Minibinder variants against a DUF3343 domain-containing protein

The target is a DUF3343 domain-containing protein from Bacillota.

Target sequence: MKCIVTFHTIADAMHMEALCGEAKIPGRLIPVPRELSSGCGISWASEVDQEDNLKTLIEREDFDIESMVLL

Starting binder sequence: SREERRRIIFKQVEELGEKVERLKDEGSSEEIEERIRRFEELQREAKEEAGAEFEALAQLWHKMLRRVWEIEELLAAQ

Here is the predicted structure of the unmutated complex.
């Protein structure tokens, strides 16, 4: 099971990767899983144990993500 | 700012290049080499378009990222 974040734009996906790198949140950009739809086609994937870290980062940065889903 | 966003994108492009160099050590095939050549073409375009608009650079970065994904998938299939 992975924690998947989707984005409205390519720029948002790029910014999330930079922020996760700075915050040392492990994960990587992947193609949006087939089960999901996303306008930009890029998603961020971390292990499920990073969900709280991702939520904290998103809240702190006031990051406007498209969705966050456990798959 | 626009300048900060451009700095971030060029850092991200550089990091993708470093990743492809590491992937070269994991295996090789004709299909992998084709994806690497395409990646390197996109990398040159990104460097030549240093004055381009952010959105154009972001699209090049996205195309480069898709080549990285293709290479990773091909390596995993070996």
């Amino acid at each position: 099971m992975k924690c998947i974040v989707t984005f409205h734009t390519i720029a948002d996906a790029m910014h999330m990767e930079a922020l996760c790198g700075e915050a040392k949140i492990p994960g990587r950009l992947i193609p949006v899983p087939r089960e999901l739809s996303s306008g930009c086609g890029i998603s961020w994937a971390s292990e499920v144990d990073q969900e709280d870290n991702l939520k904290t980062l998103i809240e702190r940065e006031d990051f406007d993500i498209e969705s966050m889903v456990l798959l | 700012s626009r300048e900060e966003r451009r700095r971030i994108i060029f850092k991200q492009v550089e990091e993708l290049g470093e990743k492809v160099e590491r992937l070269k050590d994991e295996g090789s095939s004709e299909e992998i080499e084709e994806r690497i050549r395409r990646f390197e073409e996109l990398q040159r375009e990104a460097k030549e378009e240093a004055g381009a608009e952010f959105e154009a650079l972001a699209q090049l970065w996205h195309k480069m990222l898709r080549r990285v994904w293709e290479i990773e998938e091909l390596l995993a299939a070996q």

All structures and binding effects described here are computed predictions, not laboratory measurements.

What happens when Q12A shortens a side chain in the binder's first helix?

Result: The mutation is predicted to stabilize the complex. Gln12 rests against the target's Met14 and hydrogen-bonds to its backbone, while Ala12 keeps only the packing. Alanine's small size and preference for helices may outweigh the lost bond. Q12A is carried forward.

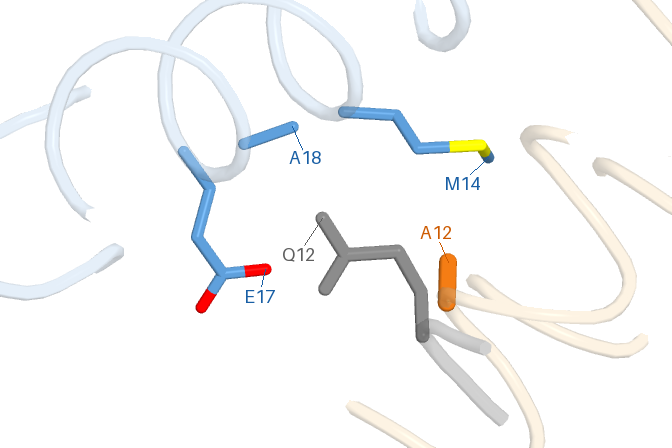
Q12A beside target Met14, Glu17 and Ala18, with the old side chain gray, the new one orange and target residues blue. Each close-up shows one of several predicted models, with close polar atoms joined by dashes; some don't hold up in repeat predictions, and the text doesn't count them.

How does H62W, in the binder's third helix, compare with the best design so far?

Result: It is expected to reduce affinity sharply. His62 sits against the target's Ile10 and Ile42, but with tryptophan the binder has no reliable placement. The double ring may be too large for this spot.

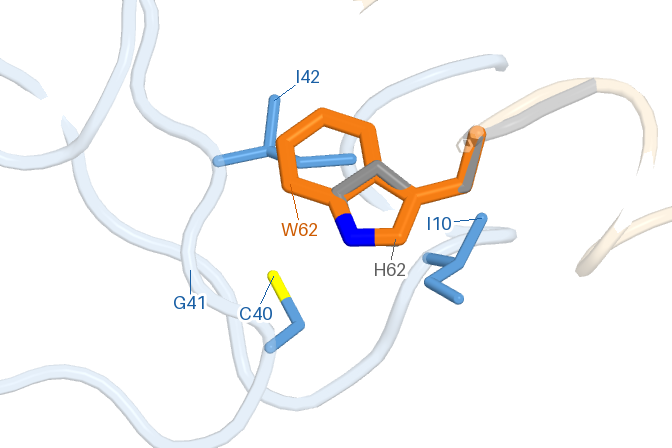
H62W overlaid on the earlier design's pose, with target Ile10, Cys40, Gly41 and Ile42.

What does R66P do, one turn further along that helix?

Result: Strong destabilization of the complex is predicted. Arg66 only grazes the target's Gly41, yet the variant's position on the target becomes uncertain. Proline cannot donate a backbone hydrogen bond, so it probably distorts the helix that carries most of the interface.

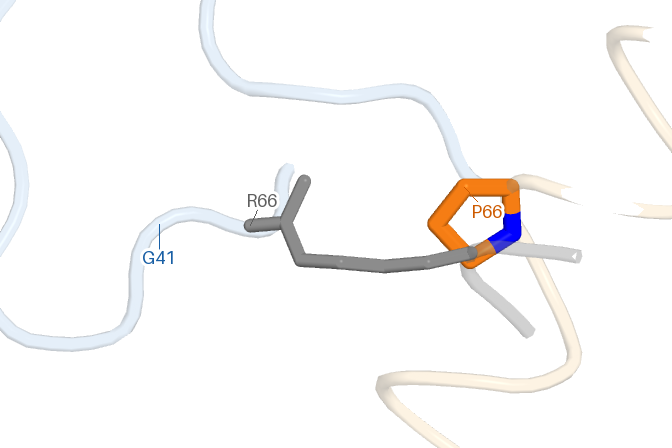
R66P with target Gly41.

What follows from W61Y, an exchange of aromatic residues in the third helix?

Result: The exchange is expected to hurt. Trp61 spans the target's Ile10, Met14, Leu29 and Ile42, whereas Tyr61 reaches only Ile10 and Met14. Binder Ile8 now meets target His15, and binder Ala58 meets target Ile10, but these gains apparently do not make up for the shorter reach.

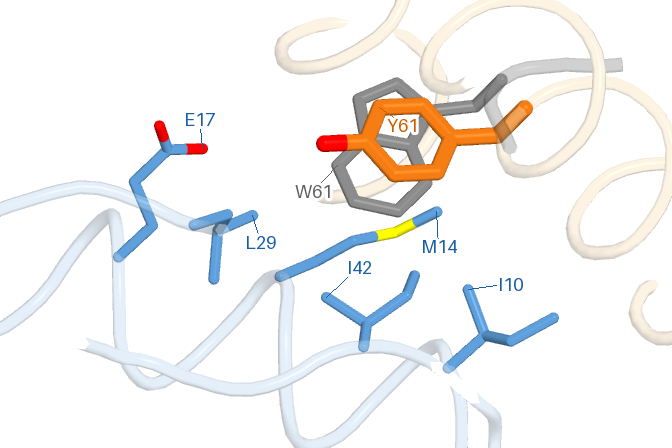
W61Y among target Ile10, Met14, Glu17, Leu29 and Ile42.

What if F54W enlarges the ring near the start of the third helix?

Result: This variant is predicted to destabilize the complex greatly. Phe54 lies against the target's Ala11, and with Trp54 no dependable bound arrangement emerges. A ring resting on alanine is close to the target's backbone, which may leave little room for added bulk.

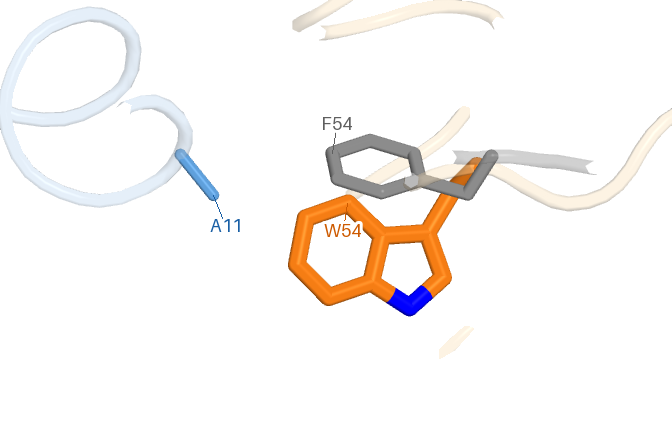
F54W with target Ala11.

How does F54Y, which adds a hydroxyl to the original ring, fare?

Result: It is expected to hurt badly. The model cannot place the variant with confidence, leaving the contact with target Ala11 in doubt. The hydroxyl may crowd the site or be buried without a hydrogen-bond partner.

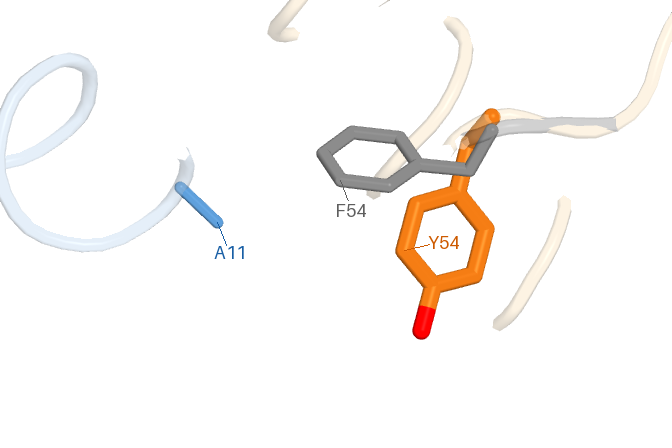
F54Y superimposed on the earlier design's pose, with target Ala11.

And F54D, which puts a short acidic side chain there?

Result: A large reduction in affinity is expected. Unlike Phe54, Asp54 makes no lasting contact with the target. Binder Ile8 gains contact with target His15, but binder Ala12 leaves target Met14, binder Leu65 leaves target Ile42, and binder Trp69 loses its hydrogen bond to the backbone of target Leu29. This suggests that Phe54 helps seat the whole binding face.

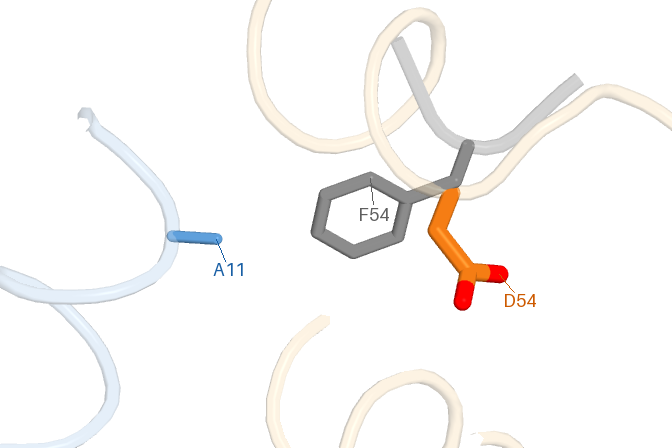
F54D with target Ala11.

What is the effect of W61L, which trades an aromatic side chain for an aliphatic one?

Result: The mutation is predicted to destabilize the complex severely. Trp61 bridges helix and strand residues of the target, while the leucine variant has no well-defined position. Hydrophobicity without the broad ring seems insufficient.

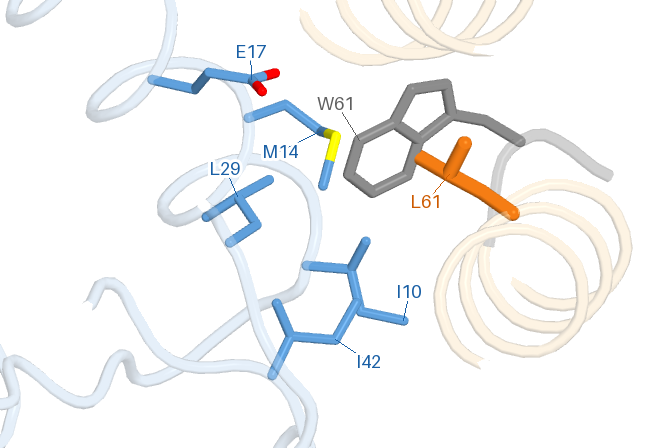
W61L among target Ile10, Met14, Glu17, Leu29 and Ile42.

What about a long, positively charged side chain, as in W61K?

Result: Lysine is expected to reduce affinity steeply. Trp61's packing gives way to an uncertain arrangement. A flexible, charged chain is probably a poor cover for the target's nonpolar Ile10, Met14, Leu29 and Ile42.

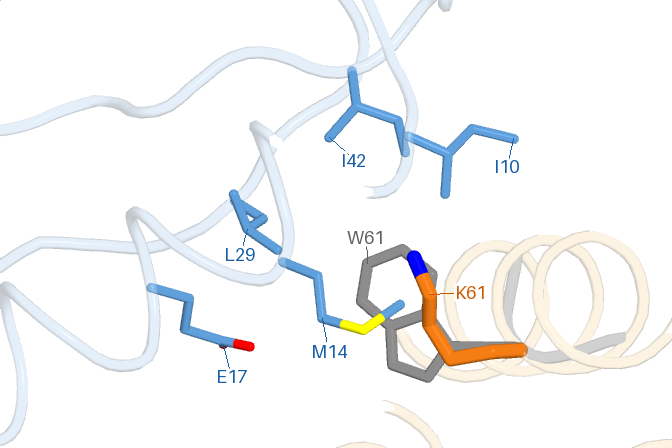
W61K overlaid on the earlier design's pose, with target Ile10, Met14, Glu17, Leu29 and Ile42.

What happens when A46F adds a ring to the binder's second helix?

Result: It is expected to enhance affinity greatly. Neither Ala46 nor Phe46 consistently touches the target, so the contacts do not explain the gain. One possibility is that the ring improves packing between the binder's own helices. The best design so far becomes Q12A/A46F.

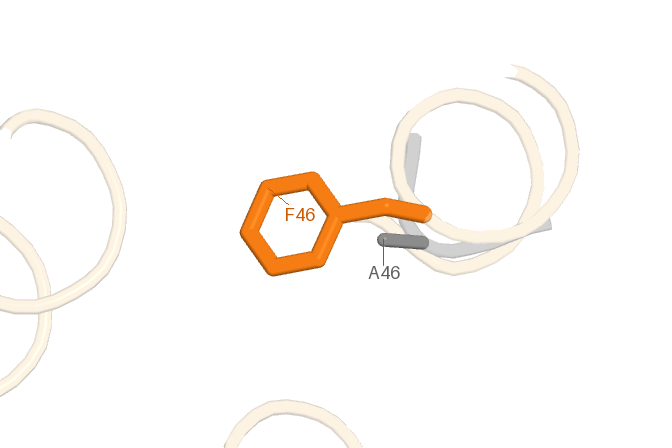
A46F, with no target residue near enough to be drawn.

How does Q59N, a shorter amide in the third helix, affect this design?

Result: Predicted affinity is essentially unchanged. Gln59 and Asn59 both just brush the target's Ile10, so the difference in length seems to matter little. Gln59 stays.

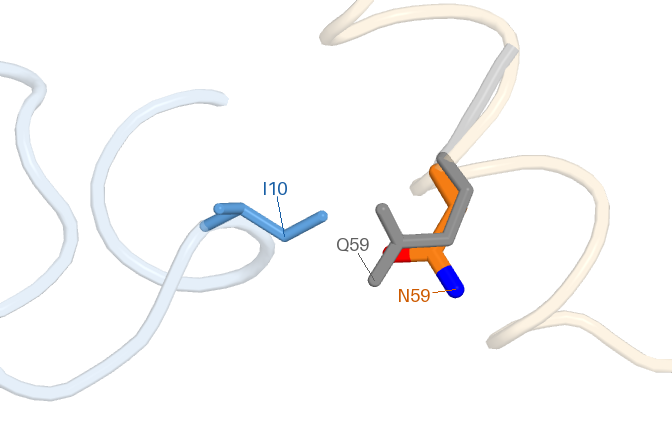
Q59N with target Ile10.

What does the charge reversal R5D do near the start of the first helix?

Result: The reversal is expected to help. Arg5 has no stable partner on the target, whereas Asp5 hydrogen-bonds to the target's His15, whose ring can donate to a carboxylate. Binder Phe54 also gains contact with target Met14, and either change may contribute. The best design so far is now R5D/Q12A/A46F.

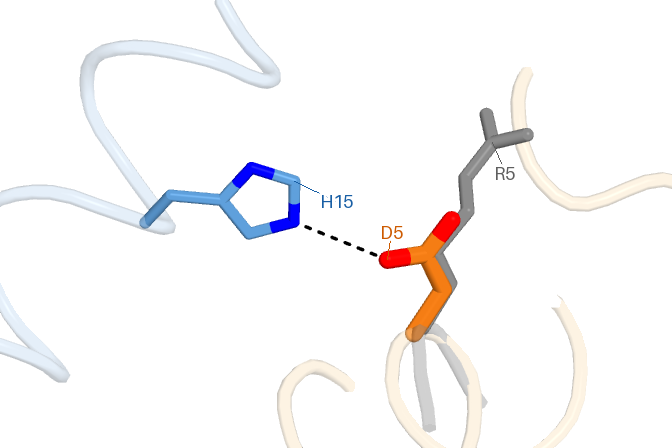
R5D with target His15.

What comes of W69R, late in the third helix?

Result: Arginine is predicted to destabilize the complex strongly. Trp69 lies across the target's Leu29, Ile30, Pro31 and Ile42 and hydrogen-bonds to the backbone of Leu29. The variant cannot be placed reliably. Arginine can donate hydrogen bonds too, but likely lacks the nonpolar surface this patch calls for.

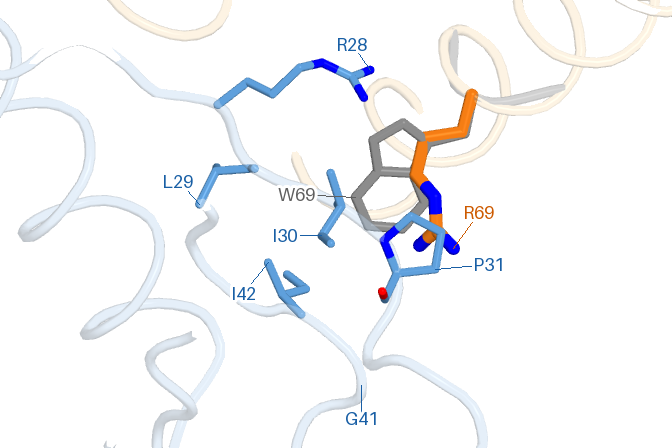
W69R superimposed on the earlier design's pose, with target Arg28, Leu29, Ile30, Pro31, Gly41 and Ile42.

How does W61Y behave now that the binder has Asp5 and Phe46?

Result: It is expected to reduce affinity. Here Trp61 touches the target's Met14, Leu29 and Ile42, while Tyr61 touches Ile10 and Met14. Binder Leu65 also loses target Leu29. Binder Glu15 is no longer near the like-charged target Glu17, but any relief seems too small to offset the lost packing.

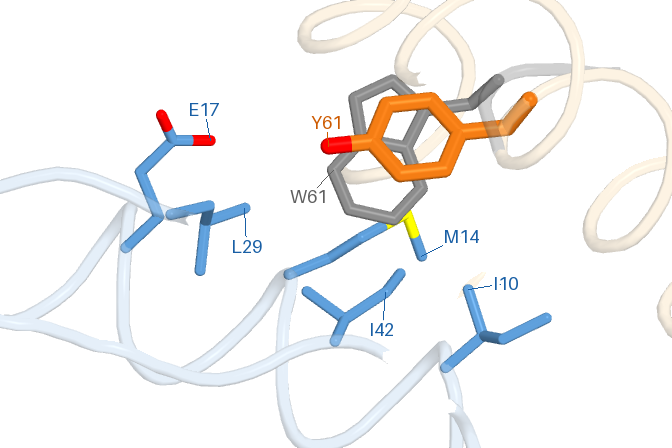
W61Y with target Ile10, Met14, Glu17, Leu29 and Ile42.

What if W69Q replaces the tryptophan with a neutral amide?

Result: The mutation is expected to hurt a great deal. The binder adopts a different pose, with Gln69 against the target's Ile10 and Met14 instead of the patch around Leu29 that Trp69 covers. Taken with W69R, this suggests that the tryptophan helps set the binder's orientation.

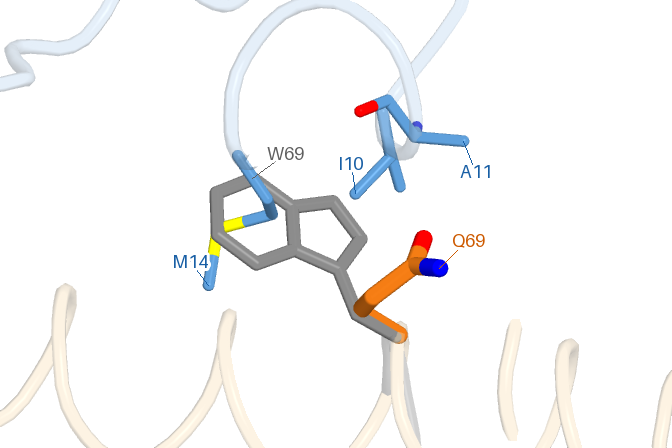
W69Q with the old binder laid onto the new pose, showing target Ile10, Ala11 and Met14.

What does F54Y do when added to R5D/Q12A/A46F?

Result: It is predicted to destabilize the complex substantially. Phe54 contacts the target's Ala11 and Met14, and Tyr54 keeps only Ala11. The hydroxyl may prevent the ring from settling into this nonpolar site.

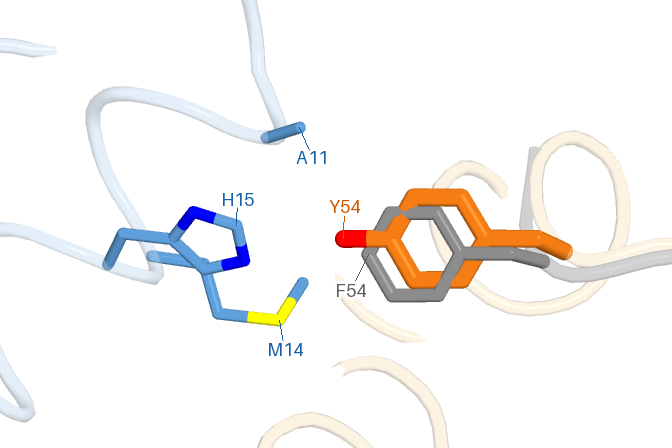
F54Y with target Ala11, Met14 and His15.

And W61L in the same background?

Result: Leucine is expected to reduce affinity drastically. With Trp61 gone from the target's Met14, Leu29 and Ile42, no trustworthy pose is found. Tyrosine does less harm in both backgrounds, which points to a need for a large, flat ring.

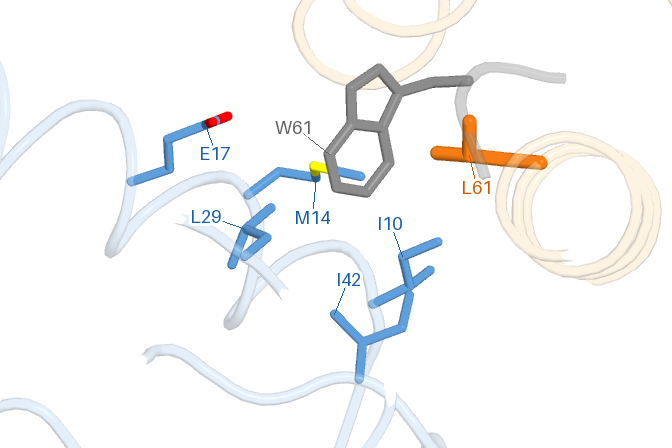
W61L with target Ile10, Met14, Glu17, Leu29 and Ile42.

What happens when F54P places proline early in the third helix?

Result: Severe destabilization of the complex is predicted. The ring that covers the target's Ala11 and Met14 is removed, and the binder's placement is left unresolved. Proline may disturb the helix, though the other mutations here suggest that losing phenylalanine is damaging enough.

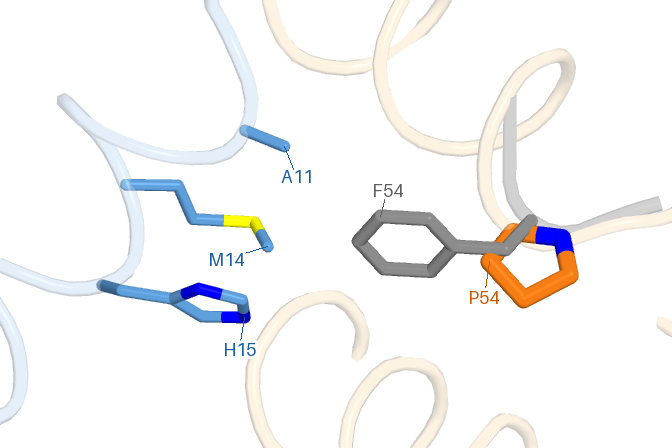
F54P overlaid on the earlier design's pose, with target Ala11, Met14 and His15.

The best design overall is R5D/Q12A/A46F. Its interface is modelled with confidence, and together the mutations are expected to enhance affinity greatly over the start.

Final binder sequence: SREEDRRIIFKAVEELGEKVERLKDEGSSEEIEERIRRFEELQREFKEEAGAEFEALAQLWHKMLRRVWEIEELLAAQ

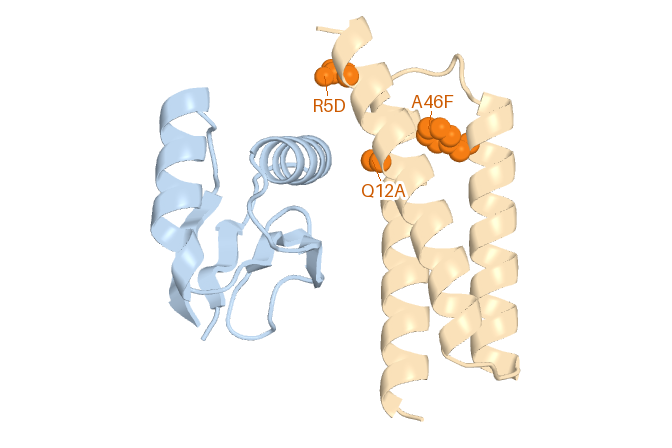
The whole final complex, with the target pale blue, the binder pale orange and the side chains changed by R5D/Q12A/A46F as orange spheres.

The predictions favor a binder whose third helix covers the target's nonpolar face with closely fitted rings. Binder Phe54 belongs against target Ala11 and Met14, binder Trp61 across target Met14, Leu29 and Ile42, and the compact binder His62 against target Ile10 and Ile42. Binder Trp69 pairs broad packing with a hydrogen bond to the backbone of target Leu29. Elsewhere in the binder, the predictions prefer a small alanine at 12, an aspartate at 5 to meet target His15, and phenylalanine at 46, outside the interface.

The binder's Ile8, Ile9, Ala58 and Leu65 add nonpolar contact, and its Glu72 forms a salt bridge with target Arg28, though no variant tests them. Also untested are the like charges of binder Glu15 near target Glu17 and binder Lys19 near target Arg28.

The predictions argue against proline in the middle of the third helix, a bulkier ring at binder position 54 or 62, a hydroxyl, charge or proline at 54, and smaller or charged replacements for either tryptophan.